Client: The target is RhaS, an HTH-type transcriptional activator from Gammaproteobacteria, possibly just one domain of it: MKLLQRWLRKHFRLTKSIPGPLKQALESFNENAAPGVLNEQISVSQRHVERLFKHWMEMTPKQYQRILRVKRAIDYIREHSRANLAEVAHQFGFSDQAHMTREFRAIARITPGKV

The starting design is a 94-residue minibinder: MTEEKLDKVFKAARKAAREKFIKAILNDDVTAEEAGDLYEKSIERAFKKFLKKNNLEELEKKIFNSPDFKELLGSQKSLGKDIYSLILENKKSQ

Structure prediction before any mutation:
Amino acid sequence: MKLLQRWLRKHFRLTKSIPGPLKQALESFNENAAPGVLNEQISVSQRHVERLFKHWMEMTPKQYQRILRVKRAIDYIREHSRANLAEVAHQFGFSDQAHMTREFRAIARITPGKV
Amino acid sequence: MTEEKLDKVFKAARKAAREKFIKAILNDDVTAEEAGDLYEKSIERAFKKFLKKNNLEELEKKIFNSPDFKELLGSQKSLGKDIYSLILENKKSQ
Repeated sequence: MKLLQRWLRKHFRLTKSIPGPLKQALESFNENAAPGVLNEQISVSQRHVERLFKHWMEMTPKQYQRILRVKRAIDYIREHSRANLAEVAHQFGFSDQAHMTREFRAIARITPGKV
Repeated sequence: MTEEKLDKVFKAARKAAREKFIKAILNDDVTAEEAGDLYEKSIERAFKKFLKKNNLEELEKKIFNSPDFKELLGSQKSLGKDIYSLILENKKSQ
């Protein structure tokens, strides 16, 4: 009983807040259009950022950036019901509409036309 | 019953919950509060499932009735709301 209570308290403290360097990395990714490269303005090493992402987010920084790009495209399509999907692909940094469709299927399990 | 086994189970639960959470906030028009609730409940459900899978289901009542666990789940709801805000409210102008 007391072992479980200690375990619970330990995990509560470890997962309570997002570290400042992770917040900086997450915020800086909003300035990148293409996944795969961390913003060089981040004050900590790339390996440190990758460790923080694995621990707190359970994903890589690259996967996070792919998710963010898809999310931005989804939000735009929802706000612009007559959006040209080929233009949306270019606007949000996909190489073409087919690439955007593959990313939507892989990450959100939906096509841009079904948004 | 060791902390290592519980750590592993809880980590697996968070990973499963994260995957479900990301898909939901990308596909559904949810509020921050709803996203936080989803993250919390996804962790709770996955943790129950993995406790059973690891022959630890006898601990379920003790853990889930504990005030400390309720507090832990509340912290996960807050984390889910923070992740939601960083993903959805941190828009770049275009």

Where do they meet?

Consultant: Mostly along the binder's first and fourth helices. The target presents Trp7, Lys10, His11 and Phe12 near its N-terminus, a stretch from His55 to Met59, and nonpolar side chains such as Ile18, Leu26 and Ile67. All structures and binding outcomes here are predictions, with no measured affinities behind them. Each trial starts from the incumbent, the best design so far. Replaced residues are always the binder's, and the residues they touch are the target's.

Client: Leu59, in helix 3, has no steady contact, while Ser75, in helix 4, touches Phe12. Assume Leu59Phe and Ser75Val are introduced. Is binding predicted to drop?

Consultant: No, it's predicted to rise, and this becomes the incumbent. Phe59 reaches the target's Met1, and Val75 lies against Lys16. Both add nonpolar surface, which probably helps, though the credit can't be divided.

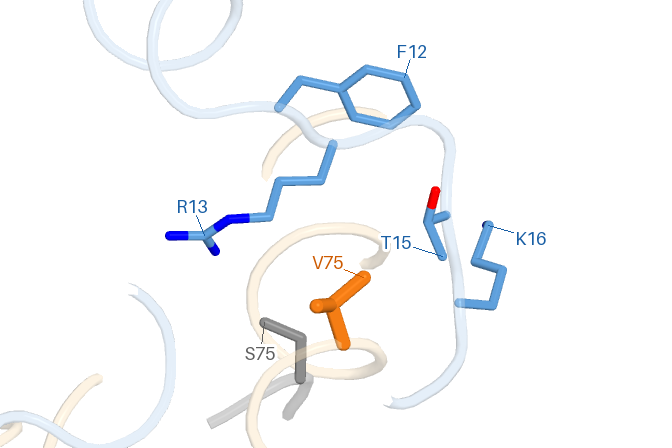
Ser75Val near the target's Phe12 and Lys16, with the old side chain gray, the new one orange and target residues blue. Each close-up shows one of several predicted models, with close polar atoms joined by dashes; only those that persist from model to model count as bonds in the text.

Client: Asp7, in helix 1, hydrogen-bonds to Trp7 and His11; Ile63, in helix 3, touches Met1 and Leu4. Any binding penalty from Asp7Gln with Ile63His?

Consultant: Yes, a predicted penalty, so the incumbent stays. Gln7 touches the same rings without the hydrogen bonds, and His63 puts a polar ring against nonpolar partners. Either could be responsible.

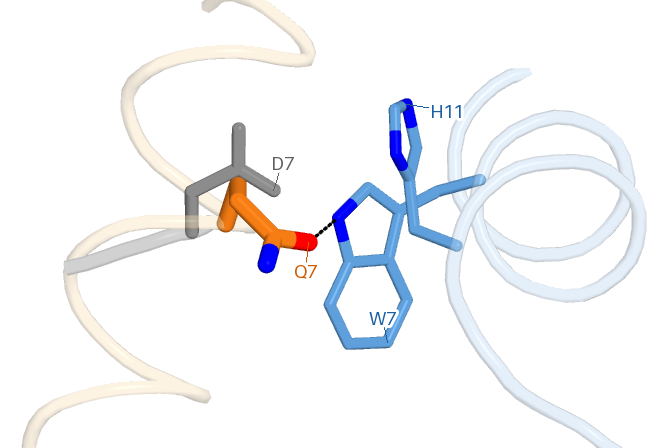
Asp7Gln beside the target's Trp7 and His11.

Client: Lys15, in helix 1, and Gln76, in helix 4, now lack steady contacts, and Asp68 only grazes Leu8 and Arg9. Does the Lys15Arg, Asp68Gln, Gln76Arg variant still hold the target as well?

Consultant: Yes, and far better in the prediction; all three carry forward. Arg15 meets Glu58, and Gln68 rests on Phe12. Arg76 lies against Trp56, hydrogen-bonds to the backbone of His55 and Trp56, and forms a salt bridge with Glu58. Long cationic side chains plausibly suit this acid and its neighboring carbonyls, though no replacement is isolated.

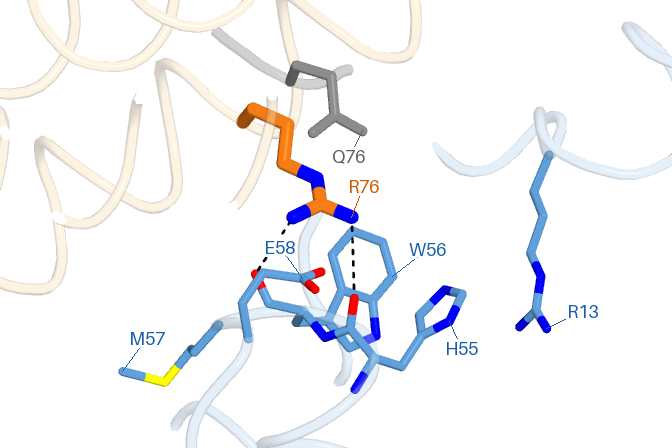
Gln76Arg with the target's His55, Trp56 and Glu58.

Client: Asp7 now adds a salt bridge with Lys10 to its hydrogen bonds. Leu86, in helix 4, touches Leu26 and Glu27. With Asp7Gly and Leu86Ile, is binding predicted to drop?

Consultant: Yes, steeply, and both are discarded. Ile86 keeps the same partners, but Gly7 hardly reaches Trp7 or His11. Losing the carboxylate seems the likelier cause, and glycine may also loosen the helix.

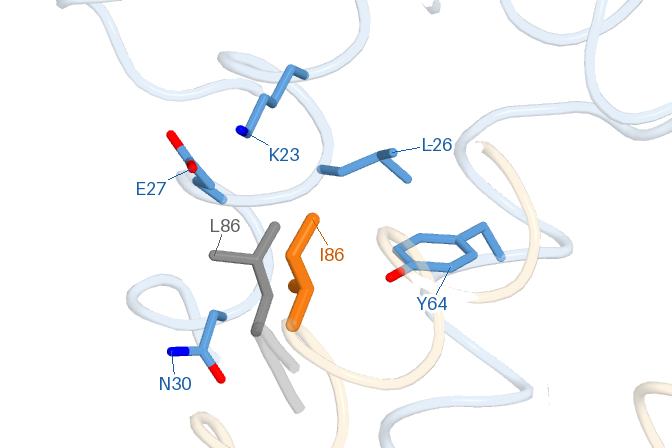
Leu86Ile near the target's Leu26 and Glu27.

Client: Within helix 4, Glu71 has no steady partner, Arg76 engages His55, Trp56 and Glu58, and Leu86 touches Leu26 and Glu27. Any penalty from Glu71Tyr, Arg76Tyr and Leu86Gly?

Consultant: Yes, a large predicted one, leaving the incumbent in place. Tyr71 reaches Lys16. Tyr76 retains Trp56 but loses the salt bridge and the His55 bond, while Gly86 gives up leucine's contacts. The lost charge and lost bulk may both matter.

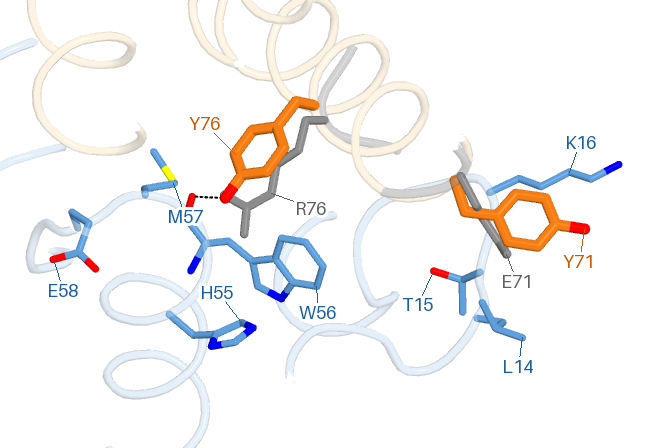
Arg76Tyr and Glu71Tyr with the target's Lys16, His55, Trp56 and Glu58.

Client: Lys11, in helix 1, brushes Glu58, and Leu72, in helix 4, brushes His11 and Phe12. Does the Lys11Gln, Leu72Ile variant hold on as well?

Consultant: No, it's expected to hold far less well, and is dropped. Gln11 still only brushes Glu58, while Ile72 actually makes fuller contact with His11 and Phe12. The binder's Arg76 loses its His55 bond and Trp56 packing, perhaps through a local shift, but the contacts offer no clear explanation.

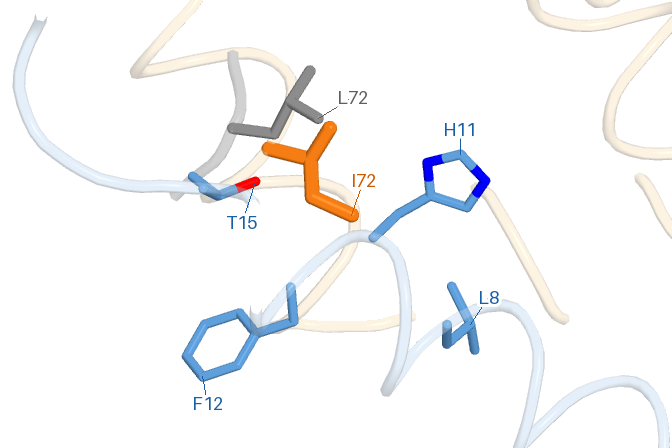
Leu72Ile beside the target's His11 and Phe12.

Client: In helix 1, Glu3 forms a salt bridge with Arg6, and Arg18 touches Glu58 and Met59 while bonding to Glu58's backbone. Assume Glu3Met and Arg18Ser. Is binding predicted to drop?

Consultant: Yes, sharply, so neither stays. Met3 settles against Leu3 and Trp7, and Ser18 bonds to Met57's backbone. These contacts apparently don't repay the lost salt bridge and arginine's long reach.

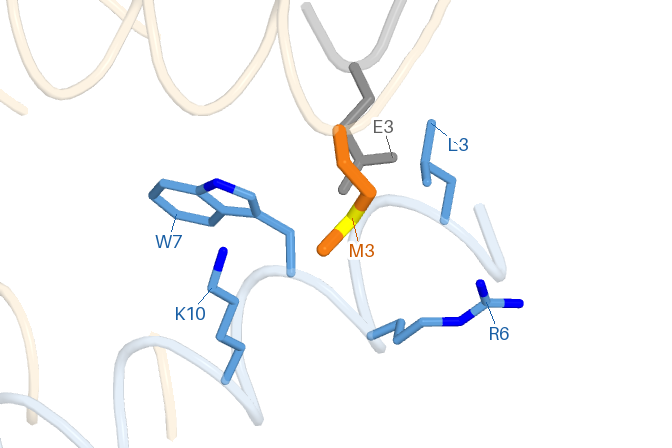
Glu3Met with the target's Leu3, Arg6 and Trp7.

Client: Asp7 holds Trp7, Lys10 and His11, whereas Glu71 has no steady contact. Any penalty from Asp7Thr with Glu71Ser?

Consultant: Yes, a heavy one is predicted, and the incumbent stands. Ser71 gains Leu14 and a bond to Thr15's backbone. Thr7 keeps only the Trp7 hydrogen bond, suggesting that a neutral hydroxyl is a poor substitute for the carboxylate.

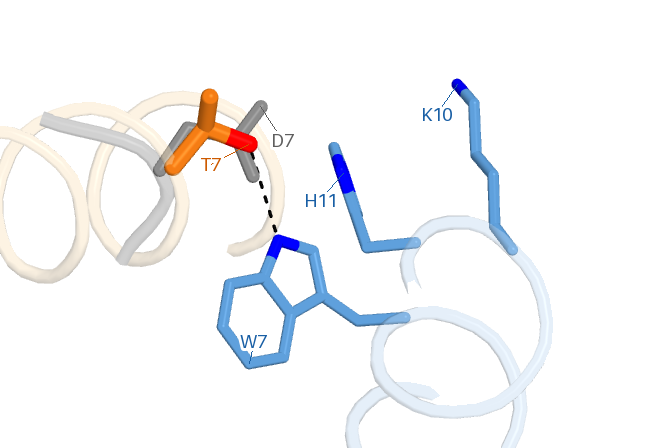
Asp7Thr beside the target's Trp7, Lys10 and His11.

Client: Arg15 rests against Glu58, and Val75 against Lys16 and Trp56. Does the Arg15Asn, Val75Ile variant hold on as well?

Consultant: No, far less well by prediction, so it is set aside. The shorter, neutral Asn15 scarcely reaches Glu58, and Ile75 keeps Lys16 but loses Trp56. Weaker charge pairing or an awkward fit for the extra carbon could explain it.

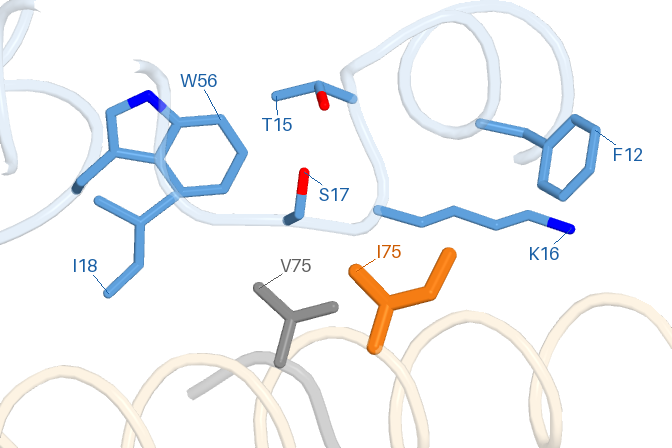
Val75Ile near the target's Lys16 and Trp56.

Client: The binder's Leu26, in helix 1, nestles among Lys71, Ile74, Ile107 and Ala108, its backbone bonded to Arg78. Tyr39, in helix 2, skims Trp56. With Leu26Asn and Tyr39Met, is binding predicted to drop?

Consultant: Yes, greatly, and the incumbent remains. The variant can't be placed reliably on the target, so its contacts are unknown. A polar amide probably suits that largely nonpolar pocket badly, though Tyr39Met may contribute.

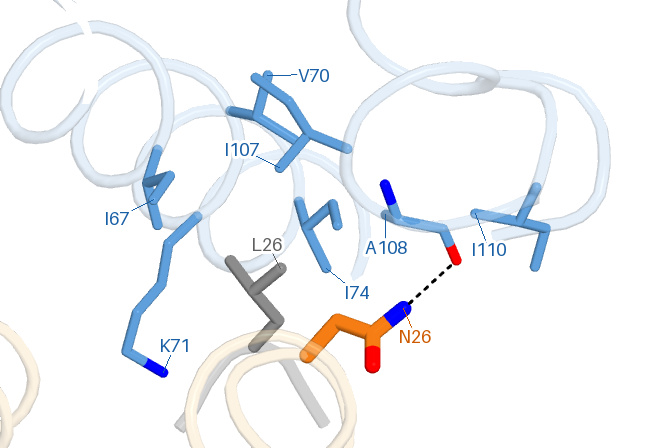
Leu26Asn with the target's Lys71, Ile74, Ile107 and Ala108.

Client: Any penalty from Asp7Trp and Tyr39Ala, given Asp7's bonds to Trp7, Lys10 and His11, and Tyr39's light touch on Trp56?

Consultant: Yes, a large predicted penalty, and neither is kept. Again no trustworthy binding arrangement emerges. Tryptophan removes the charge and may crowd the site. Both trials replacing Tyr39 end this way, so it might also support the binder's fold.

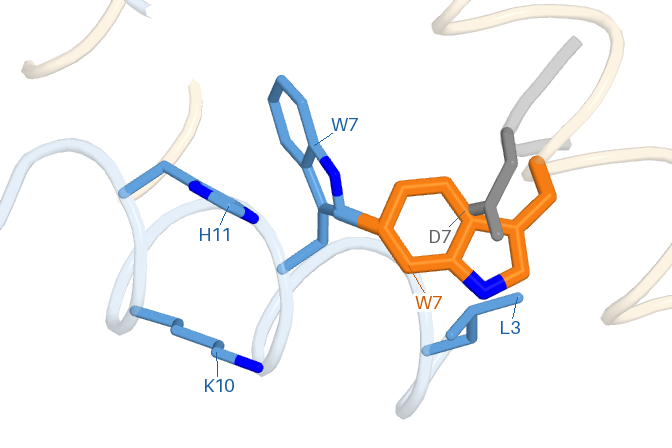
Asp7Trp with the target's Trp7, Lys10 and His11.

Client: Neither Asp29, in a loop, nor Gly80, in helix 4, has a steady contact. Does the Asp29Lys, Gly80Phe variant hold on as well?

Consultant: Yes, and it's predicted to hold even better, becoming the incumbent. Lys29 remains without a partner, but Phe80 covers Met57, and the binder's nearby Val75 and Leu79 gain Ile18 and Leu22, respectively. Filling nonpolar space and removing a helical glycine are plausible benefits, although the charge reversal could also count.

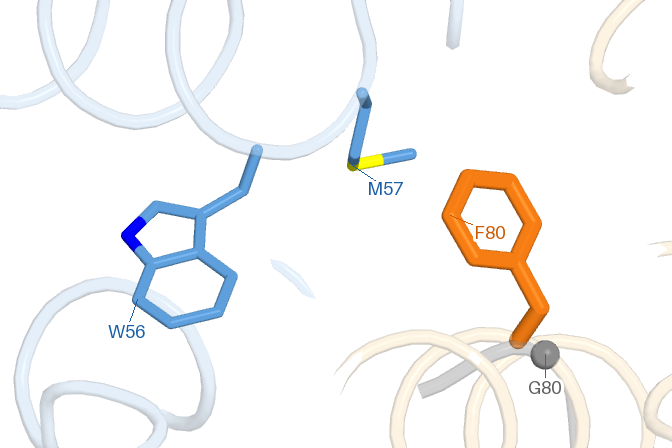
Gly80Phe beside the target's Trp56 and Met57.

Client: Along helix 4, Phe80 touches Met57, Leu86 touches Leu26 and Glu27, and Asn90 touches Asn30. Assume Phe80Arg, Leu86Ile and Asn90Leu. Is binding predicted to drop?

Consultant: Yes, by a lot, so all are rejected. Arg80 trades Met57 for a Trp56 backbone bond and a Glu58 salt bridge. Ile86 shifts to Lys23, and Leu90 touches Glu27 and Asn30. The lost nonpolar packing may outweigh the new polar bonds.

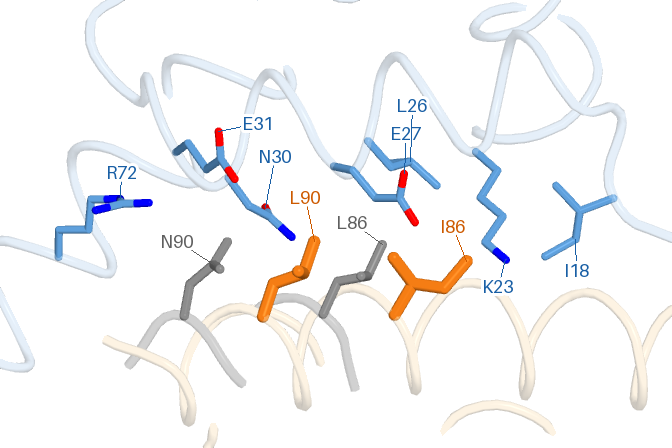
Leu86Ile and Asn90Leu near the target's Lys23, Leu26, Glu27 and Asn30.

Client: In helix 1, Leu6 touches Trp7 and Asn27 grazes Arg78; in helix 4, Leu79 meets Ile18, Leu22 and Trp56. Any penalty from Leu6Val, Asn27Tyr and Leu79Ile?

Consultant: Yes, a big one in the prediction; the incumbent holds. Val6 adds Leu4, and Tyr27 reaches Ile110 and Ala108's backbone. Ile79 keeps Trp56 but exchanges Ile18 and Leu22 for Ser17. Branching close to the backbone may spoil that fit, and both valine and isoleucine favor helices less than leucine does.

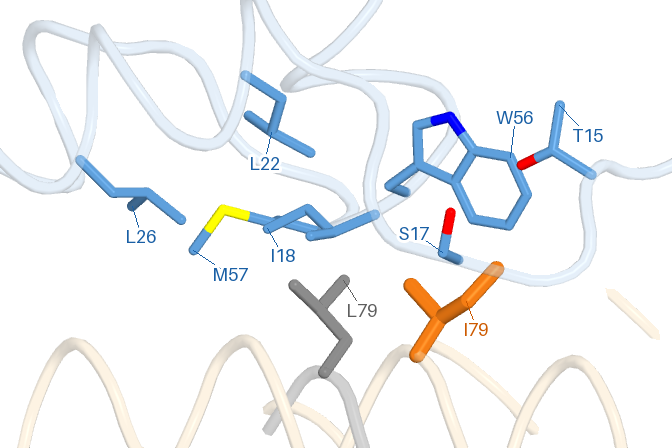
Leu79Ile among the target's Ser17, Ile18, Leu22 and Trp56.

Client: In helix 4, Leu72 touches His11 and Thr15, and Ile83 touches Leu26, Met57 and Tyr64. Does the Leu72Asp, Ile83Thr variant hold on as well?

Consultant: Yes, about as well by prediction, so the incumbent is retained. Asp72 lies against Phe12, and Thr83 keeps only Tyr64. The binder's Lys11 gains Glu58 and its Arg76 regains Trp56, which might compensate, but the tolerance isn't well explained.

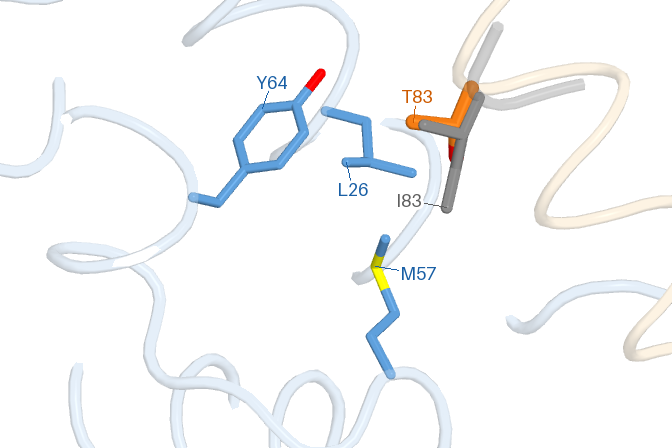
Ile83Thr beside the target's Leu26, Met57 and Tyr64.

Client: Asp7 still bonds to Trp7, Lys10 and His11, and Asp82, in helix 4, has no steady partner. With Asp7Thr and Asp82Glu, is binding predicted to drop?

Consultant: Yes, steeply, and neither carries forward. Glu82 only skims Ile18 and Lys23. Here Thr7 keeps both hydrogen bonds but lacks the Lys10 salt bridge, hinting that the charge itself matters.

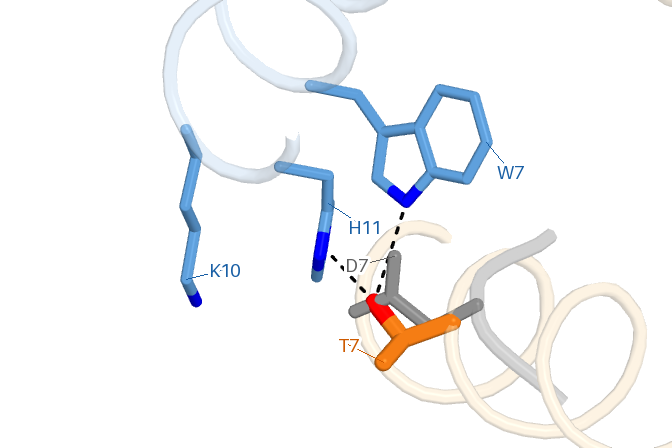
Asp7Thr with the target's Trp7, Lys10 and His11.

Client: Asn27 grazes Arg78, and Lys62, in helix 3, touches Leu4. Any penalty from Asn27Glu and Lys62Glu?

Consultant: Essentially none is predicted, and no bonus either, so the incumbent stays. Glu27 still only grazes Arg78, while Glu62 keeps Leu4 and hydrogen-bonds to Gln5. These positions seem tolerant of a change in charge.

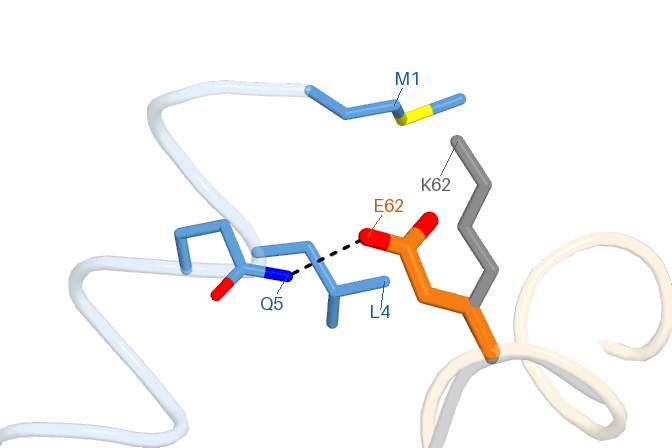
Lys62Glu near the target's Leu4 and Gln5.

Client: Which design is best overall?

Consultant: The one carrying Lys15Arg, Asp29Lys, Leu59Phe, Asp68Gln, Ser75Val, Gln76Arg and Gly80Phe. It's predicted to bind far better than the start, with a confidently modelled interface: MTEEKLDKVFKAARRAAREKFIKAILNDKVTAEEAGDLYEKSIERAFKKFLKKNNLEEFEKKIFNSPQFKELLGVRKSLFKDIYSLILENKKSQ

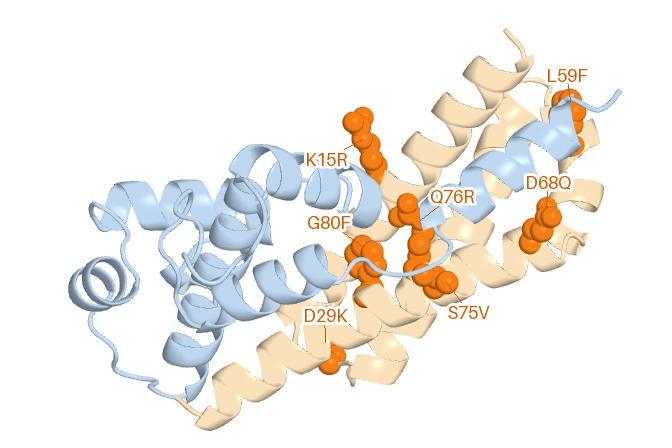
The final complex, with the target pale blue, the binder pale orange and side chains that differ from the start as orange spheres.

Client: What does this target want from a binder?

Consultant: The predictions favor well-placed charges alongside closely fitted nonpolar side chains, though every trial combines replacements, so individual roles are inferred.

On the binder, they favor aspartate at position 7, facing the target's Trp7, Lys10 and His11; every variant replacing it fares worse. Glu3 offers another acid to that basic helix. Arginines at 15, 18 and 76 suit the target's Glu58 and the surrounding backbone carbonyls.

For packing, they favor the binder's Leu26 in the pocket by Ile74 and Ile107, Phe59 and Ile63 against Leu4, and Val75, Leu79, Phe80 and Leu86 across the surface formed by the target's Ile18, Leu22, Leu26, Trp56 and Met57.

They argue against removing those charges, putting polar side chains at binder positions 26 or 80, introducing helical glycines, or assuming isoleucine can stand in for leucine or valine. Replacing Tyr39 also looks risky, and extra contacts alone don't guarantee better predicted binding.